The starting design was a nanobody of 125 residues, modelled with its CDR loops and part of its framework against a largely helical surface of a DUF4224 domain-containing protein from Alcaligenaceae.

Target sequence: MTTILPKADLVELTGYHLAAKQKNVLDQLGIPYKEVSGRPIVLSEHVTAWVEGRKIKKSVEPDFSMVR

Starting nanobody: EVQLVESGGGLVEAGGSLRLSCVASGLSLSEASLAWFRQVPGQEREFVSHIMRYSNSAYYADSVKGRFTISRDNAKNAMYLQMNELKPDDTAVYYCAASTSDYVNILQPDSYDFWGQGTQVTVSS

Modelled complex:
Amino acid sequence: MTTILPKADLVELTGYHLAAKQKNVLDQLGIPYKEVSGRPIVLSEHVTAWVEGRKIKKSVEPDFSMVR
Amino acid sequence: EVQLVESGGGLVEAGGSLRLSCVASGLSLSEASLAWFRQVPGQEREFVSHIMRYSNSAYYADSVKGRFTISRDNAKNAMYLQMNELKPDDTAVYYCAASTSDYVNILQPDSYDFWGQGTQVTVSS
């Protein structure tokens, strides 16, 4: 099920309450996010994929993951 | 003084089930990030499962997804790992781990502050 990662889980995952610092950690971990009013919005399925070592696909277009 | 004590390991045939328990003293597990890791001799500890401290959202390594279930019981200050459809490749020493730190890379053993002594799980073919 695709849901937005709860704020408390985002704080736990990144260690920060400040959006800028949260985004930096997400970038370091390679977890994609969207910005809404400067705040990162993370899908639970992307955290699951990261844990499982799976690549996160965005569409049939080329994958622009940073590790590729 | 924090202690984590695992139990529930043993010998089981392939396809069988075991339930591991981790009971804490000196630490409230209700406010900790909790995980299970496993280790085969000569190899590094391998991530198995994690449960988020507040939401109880659970995450699993791909190799155990759909077969293992992590849970916690705050009243007993305990965490559990239900292991179903066990395979010989699941044979390892299983460790419970806890972190009270603000930042936890859930996949890295170095992110966890407290560890149990481990319980042996052996799955025969």
């Amino acid at each position: 099920m695709t849901t937005i990662l709860p704020k408390a889980d985002l704080v736990e995952l990144t260690g920060y309450h400040l959006a800028a610092k949260q985004k930096n950690v997400l970038d370091q971990l390679g977890i994609p996010y969207k910005e809404v009013s400067g705040r990162p919005i993370v899908l639970s399925e992307h955290v699951t994929a990261w844990v499982e070592g799976r690549k996160i696909k965005k569409s049939v277009e080329p994958d622009f993951s940073m590790v590729r | 003084e924090v202690q984590l004590v695992e139990s529930g390991g043993g010998l089981v045939e392939a396809g069988g089930s075991l339930r591991l328990s981790c009971v804490a003293s000196g630490l409230s597990l209700s406010e900790a990030s909790l995980a299970w890791f496993r280790q085969v001799p000569g190899q590094e500890r391998e991530f198995v499962s994690h449960i988020m401290r507040y939401s109880n959202s659970a995450y699993y390594a791909d190799s155990v997804k759909g077969r293992f279930t992590i849970s916690r019981d705050n009243a007993k200050n305990a965490m559990y790992l239900q292991m179903n459809e066990l395979k010989p490749d699941d044979t390892a020493v299983y460790y419970c781990a806890a972190s009270t730190s603000d930042y936890v890379n859930i996949l890295q053993p170095d992110s966890y502050d407290f560890w149990g002594q481990g319980t042996q799980v052996t799955v025969s073919s």

All structures and changes in binding were computed, and none was measured at the bench. Numbering is sequential along each chain and follows no antibody scheme.

On the polar side of the interface, the binder's Ser33 and the backbone of its Arg53 hydrogen-bonded to target Glu12. Binder Ser55 and Ser57 bonded to target Asp9, and binder Met52 lay against both acids. On the greasier side, the binder's Phe47, Tyr59, Asn105, Ile106 and Leu107 covered a patch formed by target Val47, Thr48, Trp50 and Val51. Framework Lys65 made a salt bridge with target Glu52, which also sat near the like charge of binder Asp62. Each mutant was built on the best design so far, the incumbent, and compared with it.

The first mutant had asparagine in place of His50 in CDR2 and tyrosine in place of Val104 in CDR3. Both old residues grazed target Glu12, and the valine also brushed target Leu13. The mutant came out behind in the prediction. The model could not place it reliably, so no contacts were available to explain the loss.

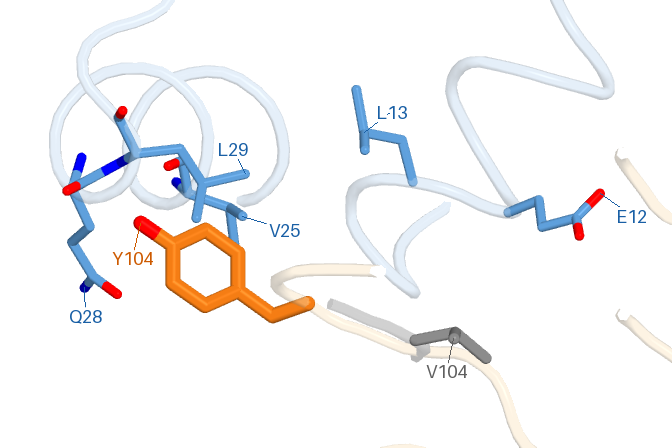
Tyrosine (orange) in place of Val104 (gray), overlaid on the earlier pose, with target Glu12, Leu13, Val25, Gln28 and Leu29 in blue. The close-ups each come from a single predicted structure, whose polar contacts are dashed; some don't hold up in repeat predictions, and the text doesn't count them.

Next came tyrosine in place of Arg53 in CDR2, whose backbone bonded to target Glu12, and isoleucine in place of the lightly engaged Val104. The calculation disfavored the pair. No dependable pose emerged, and either swap could have been responsible.

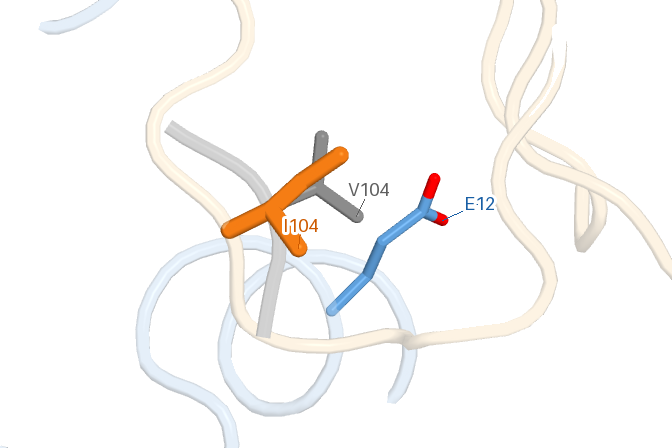
Isoleucine in place of Val104, overlaid on the earlier pose beside target Glu12.

Within CDR2, serine in place of Tyr54 was paired with glycine in place of Ser55. The tyrosine had rested on target Ala8, and the serine had bonded to target Asp9. By the model, this mutant was less likely to bind. Its placement was uncertain, but glycine has no hydroxyl to offer the aspartate, which may have mattered.

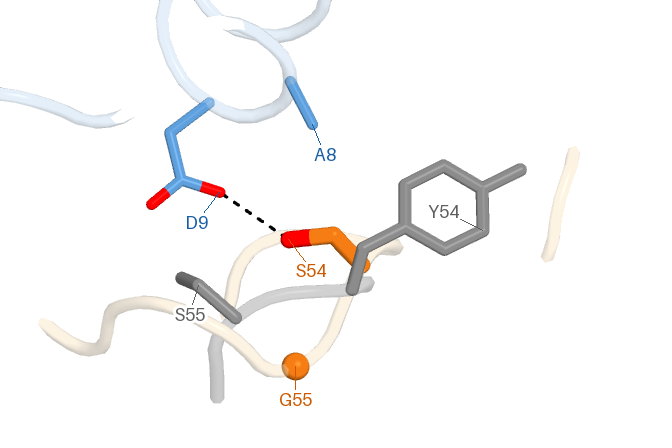
Serine in place of Tyr54 and glycine in place of Ser55, near target Ala8 and Asp9.

Another mutant combined valine in place of Arg53, asparagine in place of Tyr59 and leucine in place of Val104. The arginine and old valine adjoined target Glu12, while the CDR2 tyrosine spanned target Val47, Thr48 and Val51. The swaps were predicted to diminish binding. No clear pose resulted, though a small polar amide would plausibly cover those valines less well than a ring.

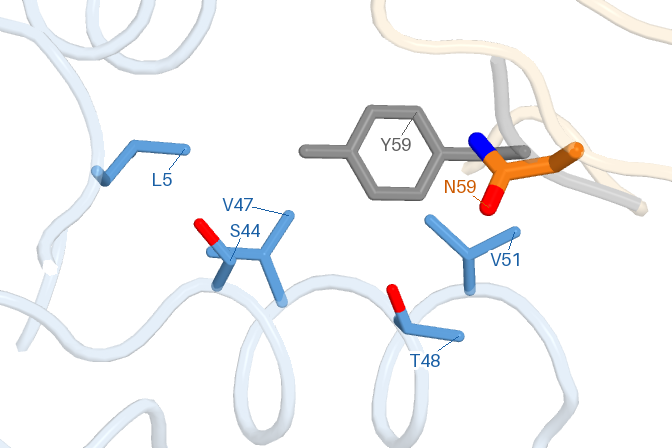
Asparagine in place of Tyr59, near target Val47, Thr48 and Val51.

Arginine in place of Ser33 in CDR1 came with glycine in place of Leu107 in CDR3. The serine had bonded to target Glu12, and the leucine had lain on target Trp50 and Val51. This mutant fell behind in the prediction, leaving the starting design as incumbent. Without a reliable pose, crowding by arginine and lost hydrophobic cover both remained possible causes.

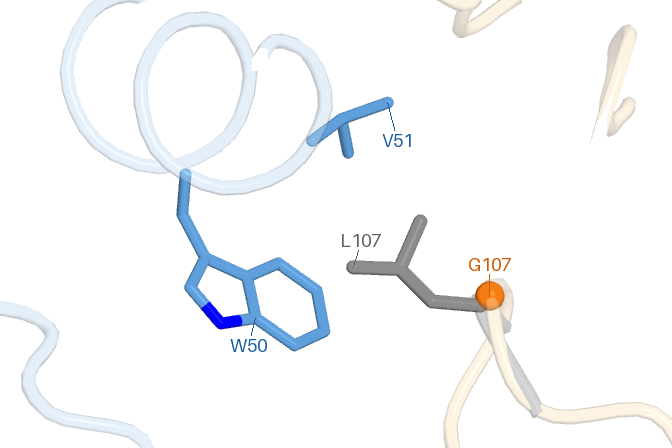
Glycine in place of Leu107, overlaid on the earlier pose by target Trp50 and Val51.

The next mutant carried lysine in place of Arg53, leucine in place of Asp102 and phenylalanine in place of Ile106. The arginine's backbone held target Glu12; in CDR3, the aspartate skimmed target Val11, Glu12 and Gly15, and the isoleucine met target Trp50 and Val51. The calculation favored it, and it became the incumbent. Lysine kept the backbone bond, leucine made only light contact, and phenylalanine added target Leu13 to the old partners. The ring may have filled the hydrophobic patch better, and removing an acid near target Glu12 may have eased repulsion, but neither effect was isolated.

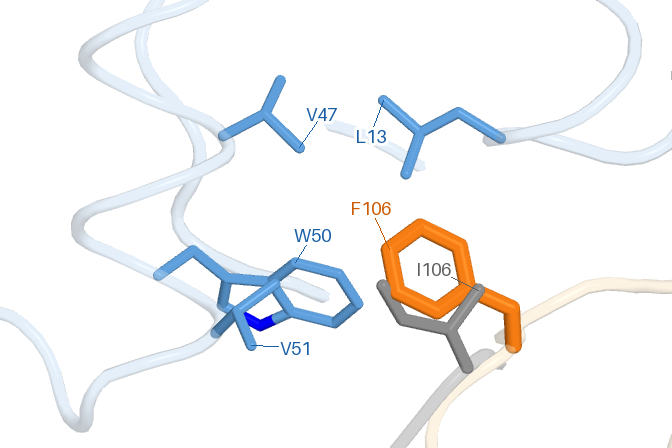
Phenylalanine in place of Ile106, among target Leu13, Val47, Trp50 and Val51.

Glycine in place of Asn56, leucine in place of Tyr103 and glycine in place of Val104 followed. The CDR2 asparagine had no steady partner, while the tyrosine now only grazed target Thr14 and Gly15, and the valine target Leu13 and Thr14. The trio came out ahead in the prediction and was kept. None of the new residues made steady contact, but binder Phe106 gained target Val47. Less bulk perhaps let CDR3 settle more closely.

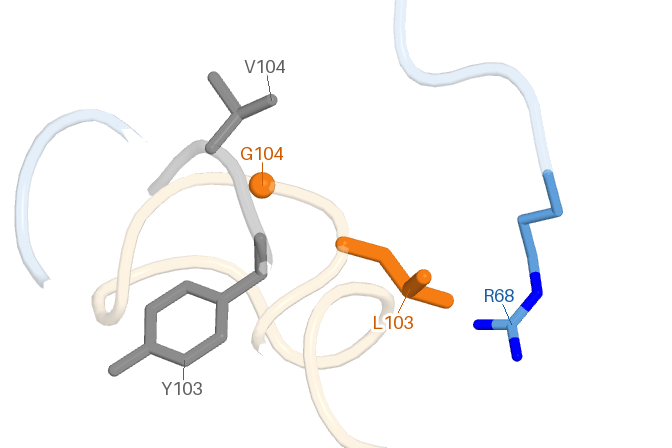
Leucine in place of Tyr103 and glycine in place of Val104, with the old binder overlaid on the new pose and target Arg68 drawn.

Serine in place of Tyr59 was then tried with methionine in place of Asn105 in CDR3. The tyrosine had covered target Val47, Thr48 and Val51, and the asparagine had leaned on target Trp50. Predicted binding diminished sharply. The model found no convincing arrangement; loss of the ring was a plausible cause, although the methionine could also have contributed.

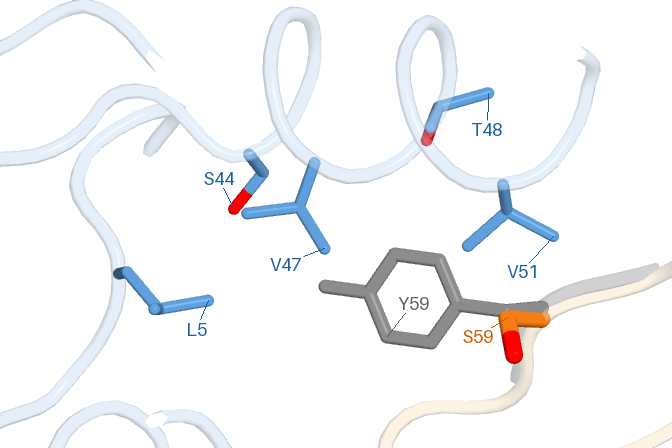
Serine in place of Tyr59, overlaid on the earlier pose near target Val47, Thr48 and Val51.

Threonine in place of Ser28, a CDR1 residue with no steady target contact, accompanied serine in place of Tyr54, which lay on target Ala8. The model rated this mutant more likely to bind, and both swaps were carried forward. The new serine only brushed target Ala8, Asp9 and Glu12, which did not explain the gain. Its acceptance here suggested that glycine at 55 had been the trouble earlier, though the surrounding sequence had also changed.

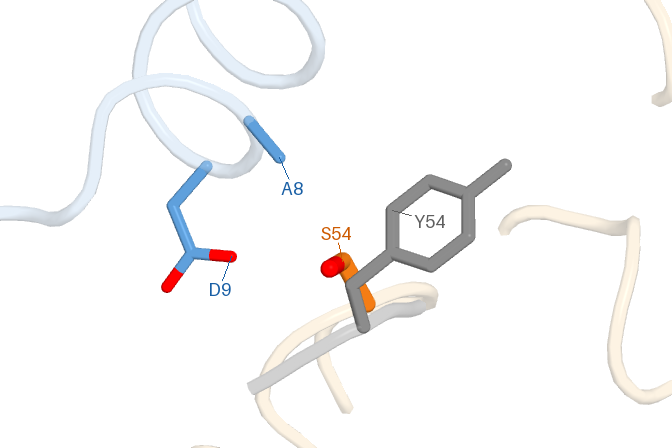
Serine in place of Tyr54, beside target Ala8 and Asp9.

In CDR3, tyrosines went in place of both Asn105, then touching target Leu29 and Trp50, and Leu107, touching target Trp50 and Val51. The calculation strongly disfavored the result. There was no trustworthy pose, but two more rings flanking binder Phe106 may have overcrowded the patch.

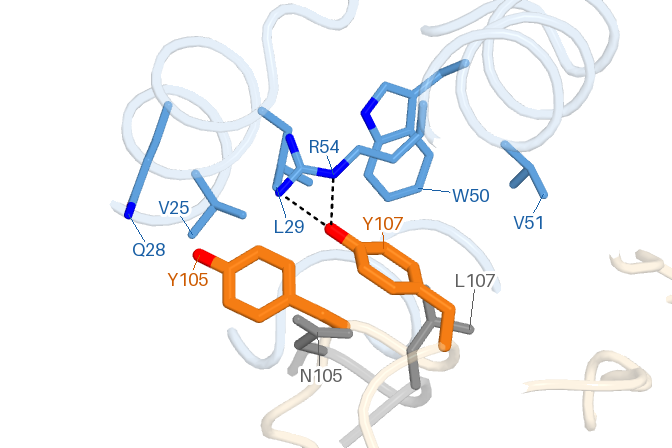
Tyrosines in place of Asn105 and Leu107, near target Leu29, Trp50 and Val51.

Alanine in place of Ser57 in CDR2 was joined by leucine in place of Gln108 in CDR3. By now the serine only skimmed target Asp9, and the glutamine had no steady partner. The swaps were predicted to boost binding and entered the incumbent. Contacts at both positions stayed much the same, leaving the gain unexplained.

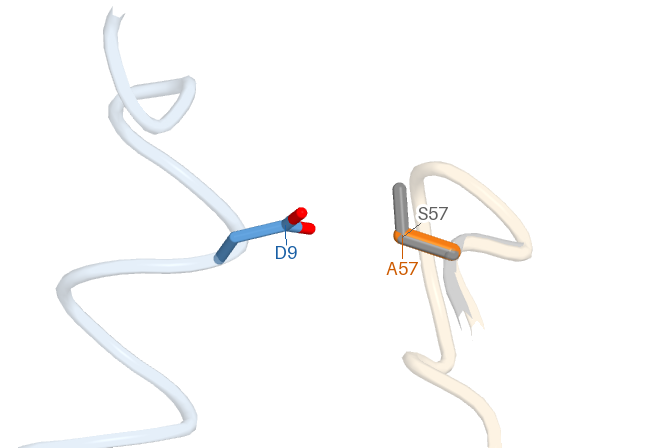
Alanine in place of Ser57, beside target Asp9.

Histidine in place of Ser99 and alanine in place of Asp113 changed two CDR3 positions that lacked steady target contact. This mutant came out ahead in the prediction and took over as incumbent. Neither new residue engaged the target, but binder Leu102 now rested on target His17, hinting at an indirect effect on loop shape.

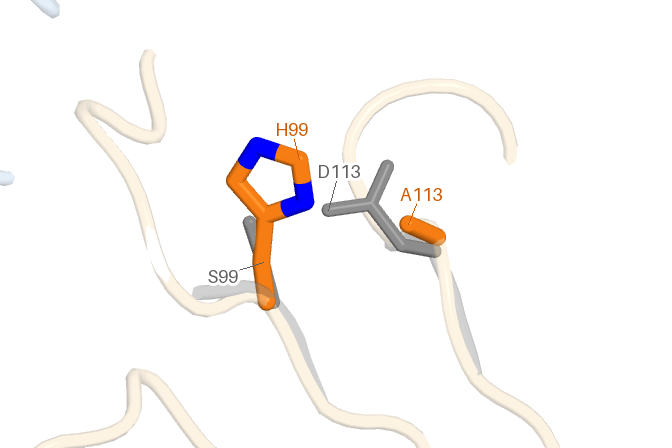
Histidine in place of Ser99 and alanine in place of Asp113, with no target residue near enough to draw.

Phenylalanine in place of Tyr59 came with proline in place of Phe106. Both old rings touched target Val47 and Val51, with the tyrosine also on target Thr48 and the phenylalanine on target Leu13 and Trp50. By the model, the mutant was far less likely to bind. It had no reliable pose. Proline removed a broad contact surface and may have distorted the loop, so the value of the tyrosine's hydroxyl remained unknown.

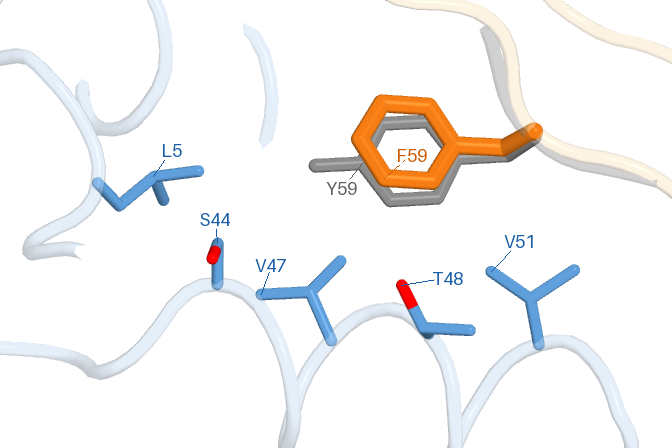
Phenylalanine in place of Tyr59, overlaid on the earlier pose near target Val47, Thr48 and Val51.

Another pairing put methionine in place of Asn105 and aspartate in place of Leu107, residues that together covered target Leu29, Trp50 and Val51. It landed far behind in the prediction. Methionine added target Leu13, and aspartate formed a salt bridge with target Arg54 but left target Val51. Binder Leu102 and Leu103 also lost their packing. The new charge pair apparently could not make up for the hydrophobic contacts given up.

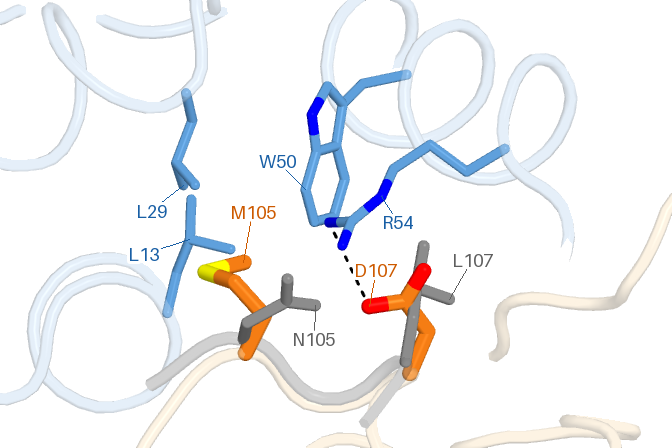
Methionine in place of Asn105 and aspartate in place of Leu107, with the old binder overlaid on the new pose near target Leu13, Leu29, Trp50 and Arg54.

Serine in place of Gly104 was combined with phenylalanine in place of Asn105. In this incumbent the glycine shared a backbone-to-backbone hydrogen bond with target Glu12, and the asparagine lay against target Leu29 and Trp50. The calculation heavily disfavored the mutant. Serine made only glancing contacts, without that bond, and phenylalanine met target Val25 and Val67 instead of the old partners. The added bulk probably shifted the loop.

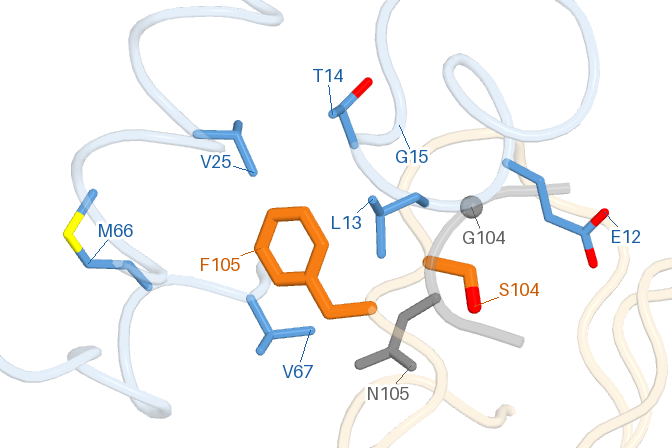
Serine in place of Gly104 and phenylalanine in place of Asn105, with target Glu12, Leu13, Val25 and Val67.

Then came arginine in place of Lys53, isoleucine in place of Leu103 and valine in place of Gly104. All three old residues engaged target Glu12, the leucine by packing and the others through their backbones. The swaps were predicted to diminish binding greatly, although two restored starting residues. Arginine kept its bond, but isoleucine and valine only grazed the target, and binder Phe106 lost target Val47. Side chains that branch next to the backbone may have resisted the shape this loop needed.

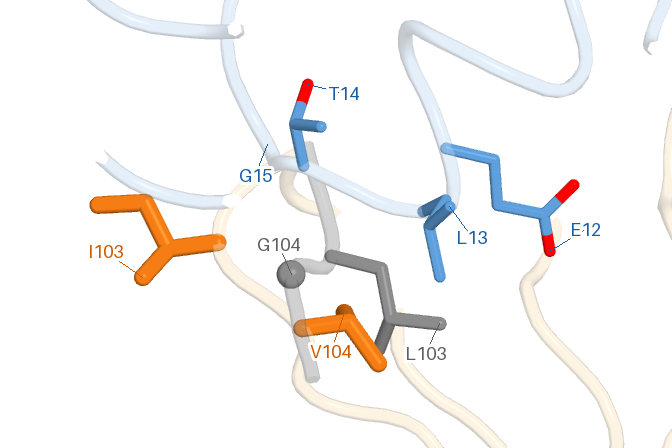
Isoleucine in place of Leu103 and valine in place of Gly104, beside target Glu12, Leu13, Thr14 and Gly15.

Arginine in place of Ser55, the partner of target Asp9, was tried with tryptophan in place of Phe106, which sat among target Leu13, Val47, Trp50 and Val51. The model judged binding much less likely. Arginine formed a salt bridge with the aspartate and tryptophan kept the same neighbors, yet binder Leu102 lost target His17, and binder Leu103 and Gly104 lost their hold on target Glu12. Either larger residue may have pushed CDR3 out of position.

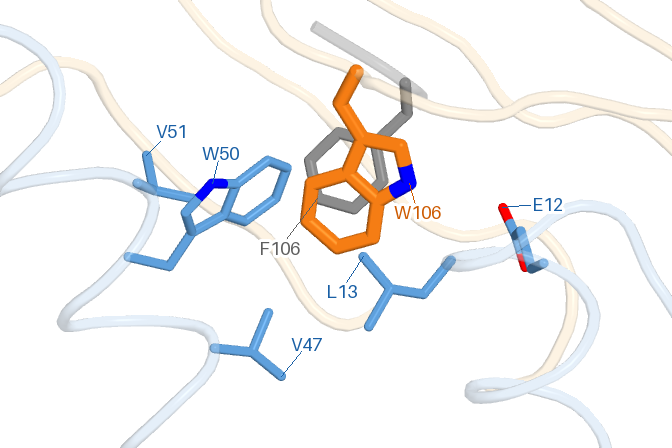
Tryptophan in place of Phe106, among target Glu12, Leu13, Val47, Trp50 and Val51.

Methionine in place of Leu103, which lay on target Glu12, was paired with proline in place of Leu107, which lay on target Trp50 and Val51. This mutant came out far behind in the prediction. Methionine only skimmed target Thr14 and Gly15, and proline traded target Val51 for Arg54. New hydrogen bonds appeared elsewhere, but binder Gly104 lost its own, again suggesting a less suitable loop shape.

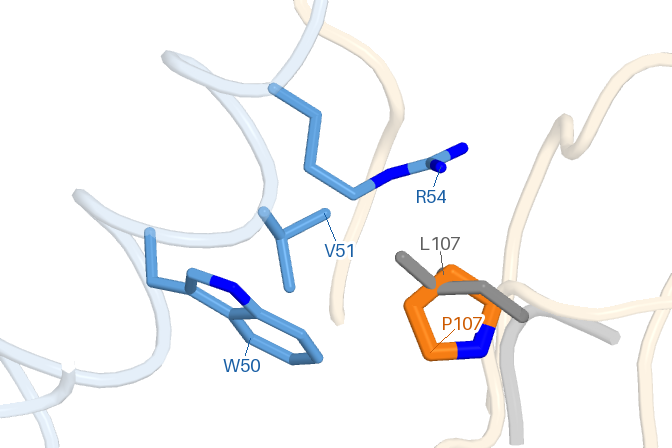
Proline in place of Leu107, near target Trp50, Val51 and Arg54.

The best design overall was therefore the incumbent that gained His99 and Ala113, having already collected Thr28, Lys53, Ser54, Gly56, Ala57, Leu102, Leu103, Gly104, Phe106 and Leu108. It came out far ahead of the start in the prediction, with a confidently modelled interface.

Final nanobody: EVQLVESGGGLVEAGGSLRLSCVASGLTLSEASLAWFRQVPGQEREFVSHIMKSSGAAYYADSVKGRFTISRDNAKNAMYLQMNELKPDDTAVYYCAAHTSLLGNFLLPDSYAFWGQGTQVTVSS

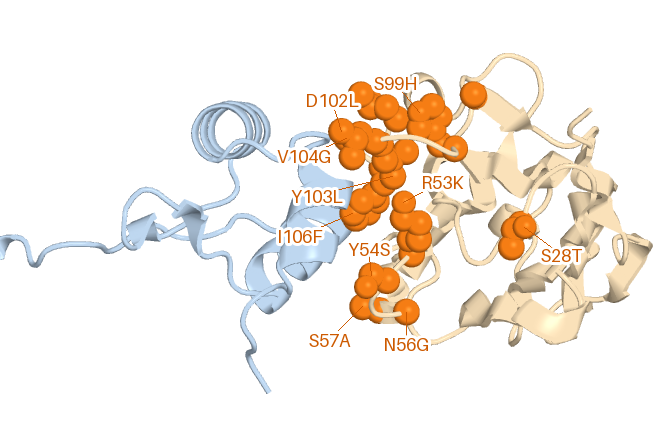
The final complex, with the target pale blue, the binder pale orange and side chains that differ from the start as orange spheres.

Against this target, the predictions favored hydrophobic cover for the patch around its Trp50 and Val51. The binder supplied this with aromatic rings at Phe47, Tyr59 and Phe106, an aliphatic Leu107 and a compact Asn105. At target Asp9 and Glu12, the favored binder kept small hydrogen-bonding side chains at Ser33 and Ser55, packing from Met52 and Leu103, and backbone bonds from Lys53 and a flexible Gly104. Its Leu102 covered target Gly15 and His17, and its Lys65 paired with target Glu52.

Because swaps always came in groups, the warnings about single positions are inferences. The predictions argued against small polar residues at binder position 59, bulkier ones at 104 and 105, proline at 106, and giving up leucine at 107. They favored keeping CDR3 seated on both target Glu12 and the hydrophobic patch over gaining a salt bridge at the expense of that fit.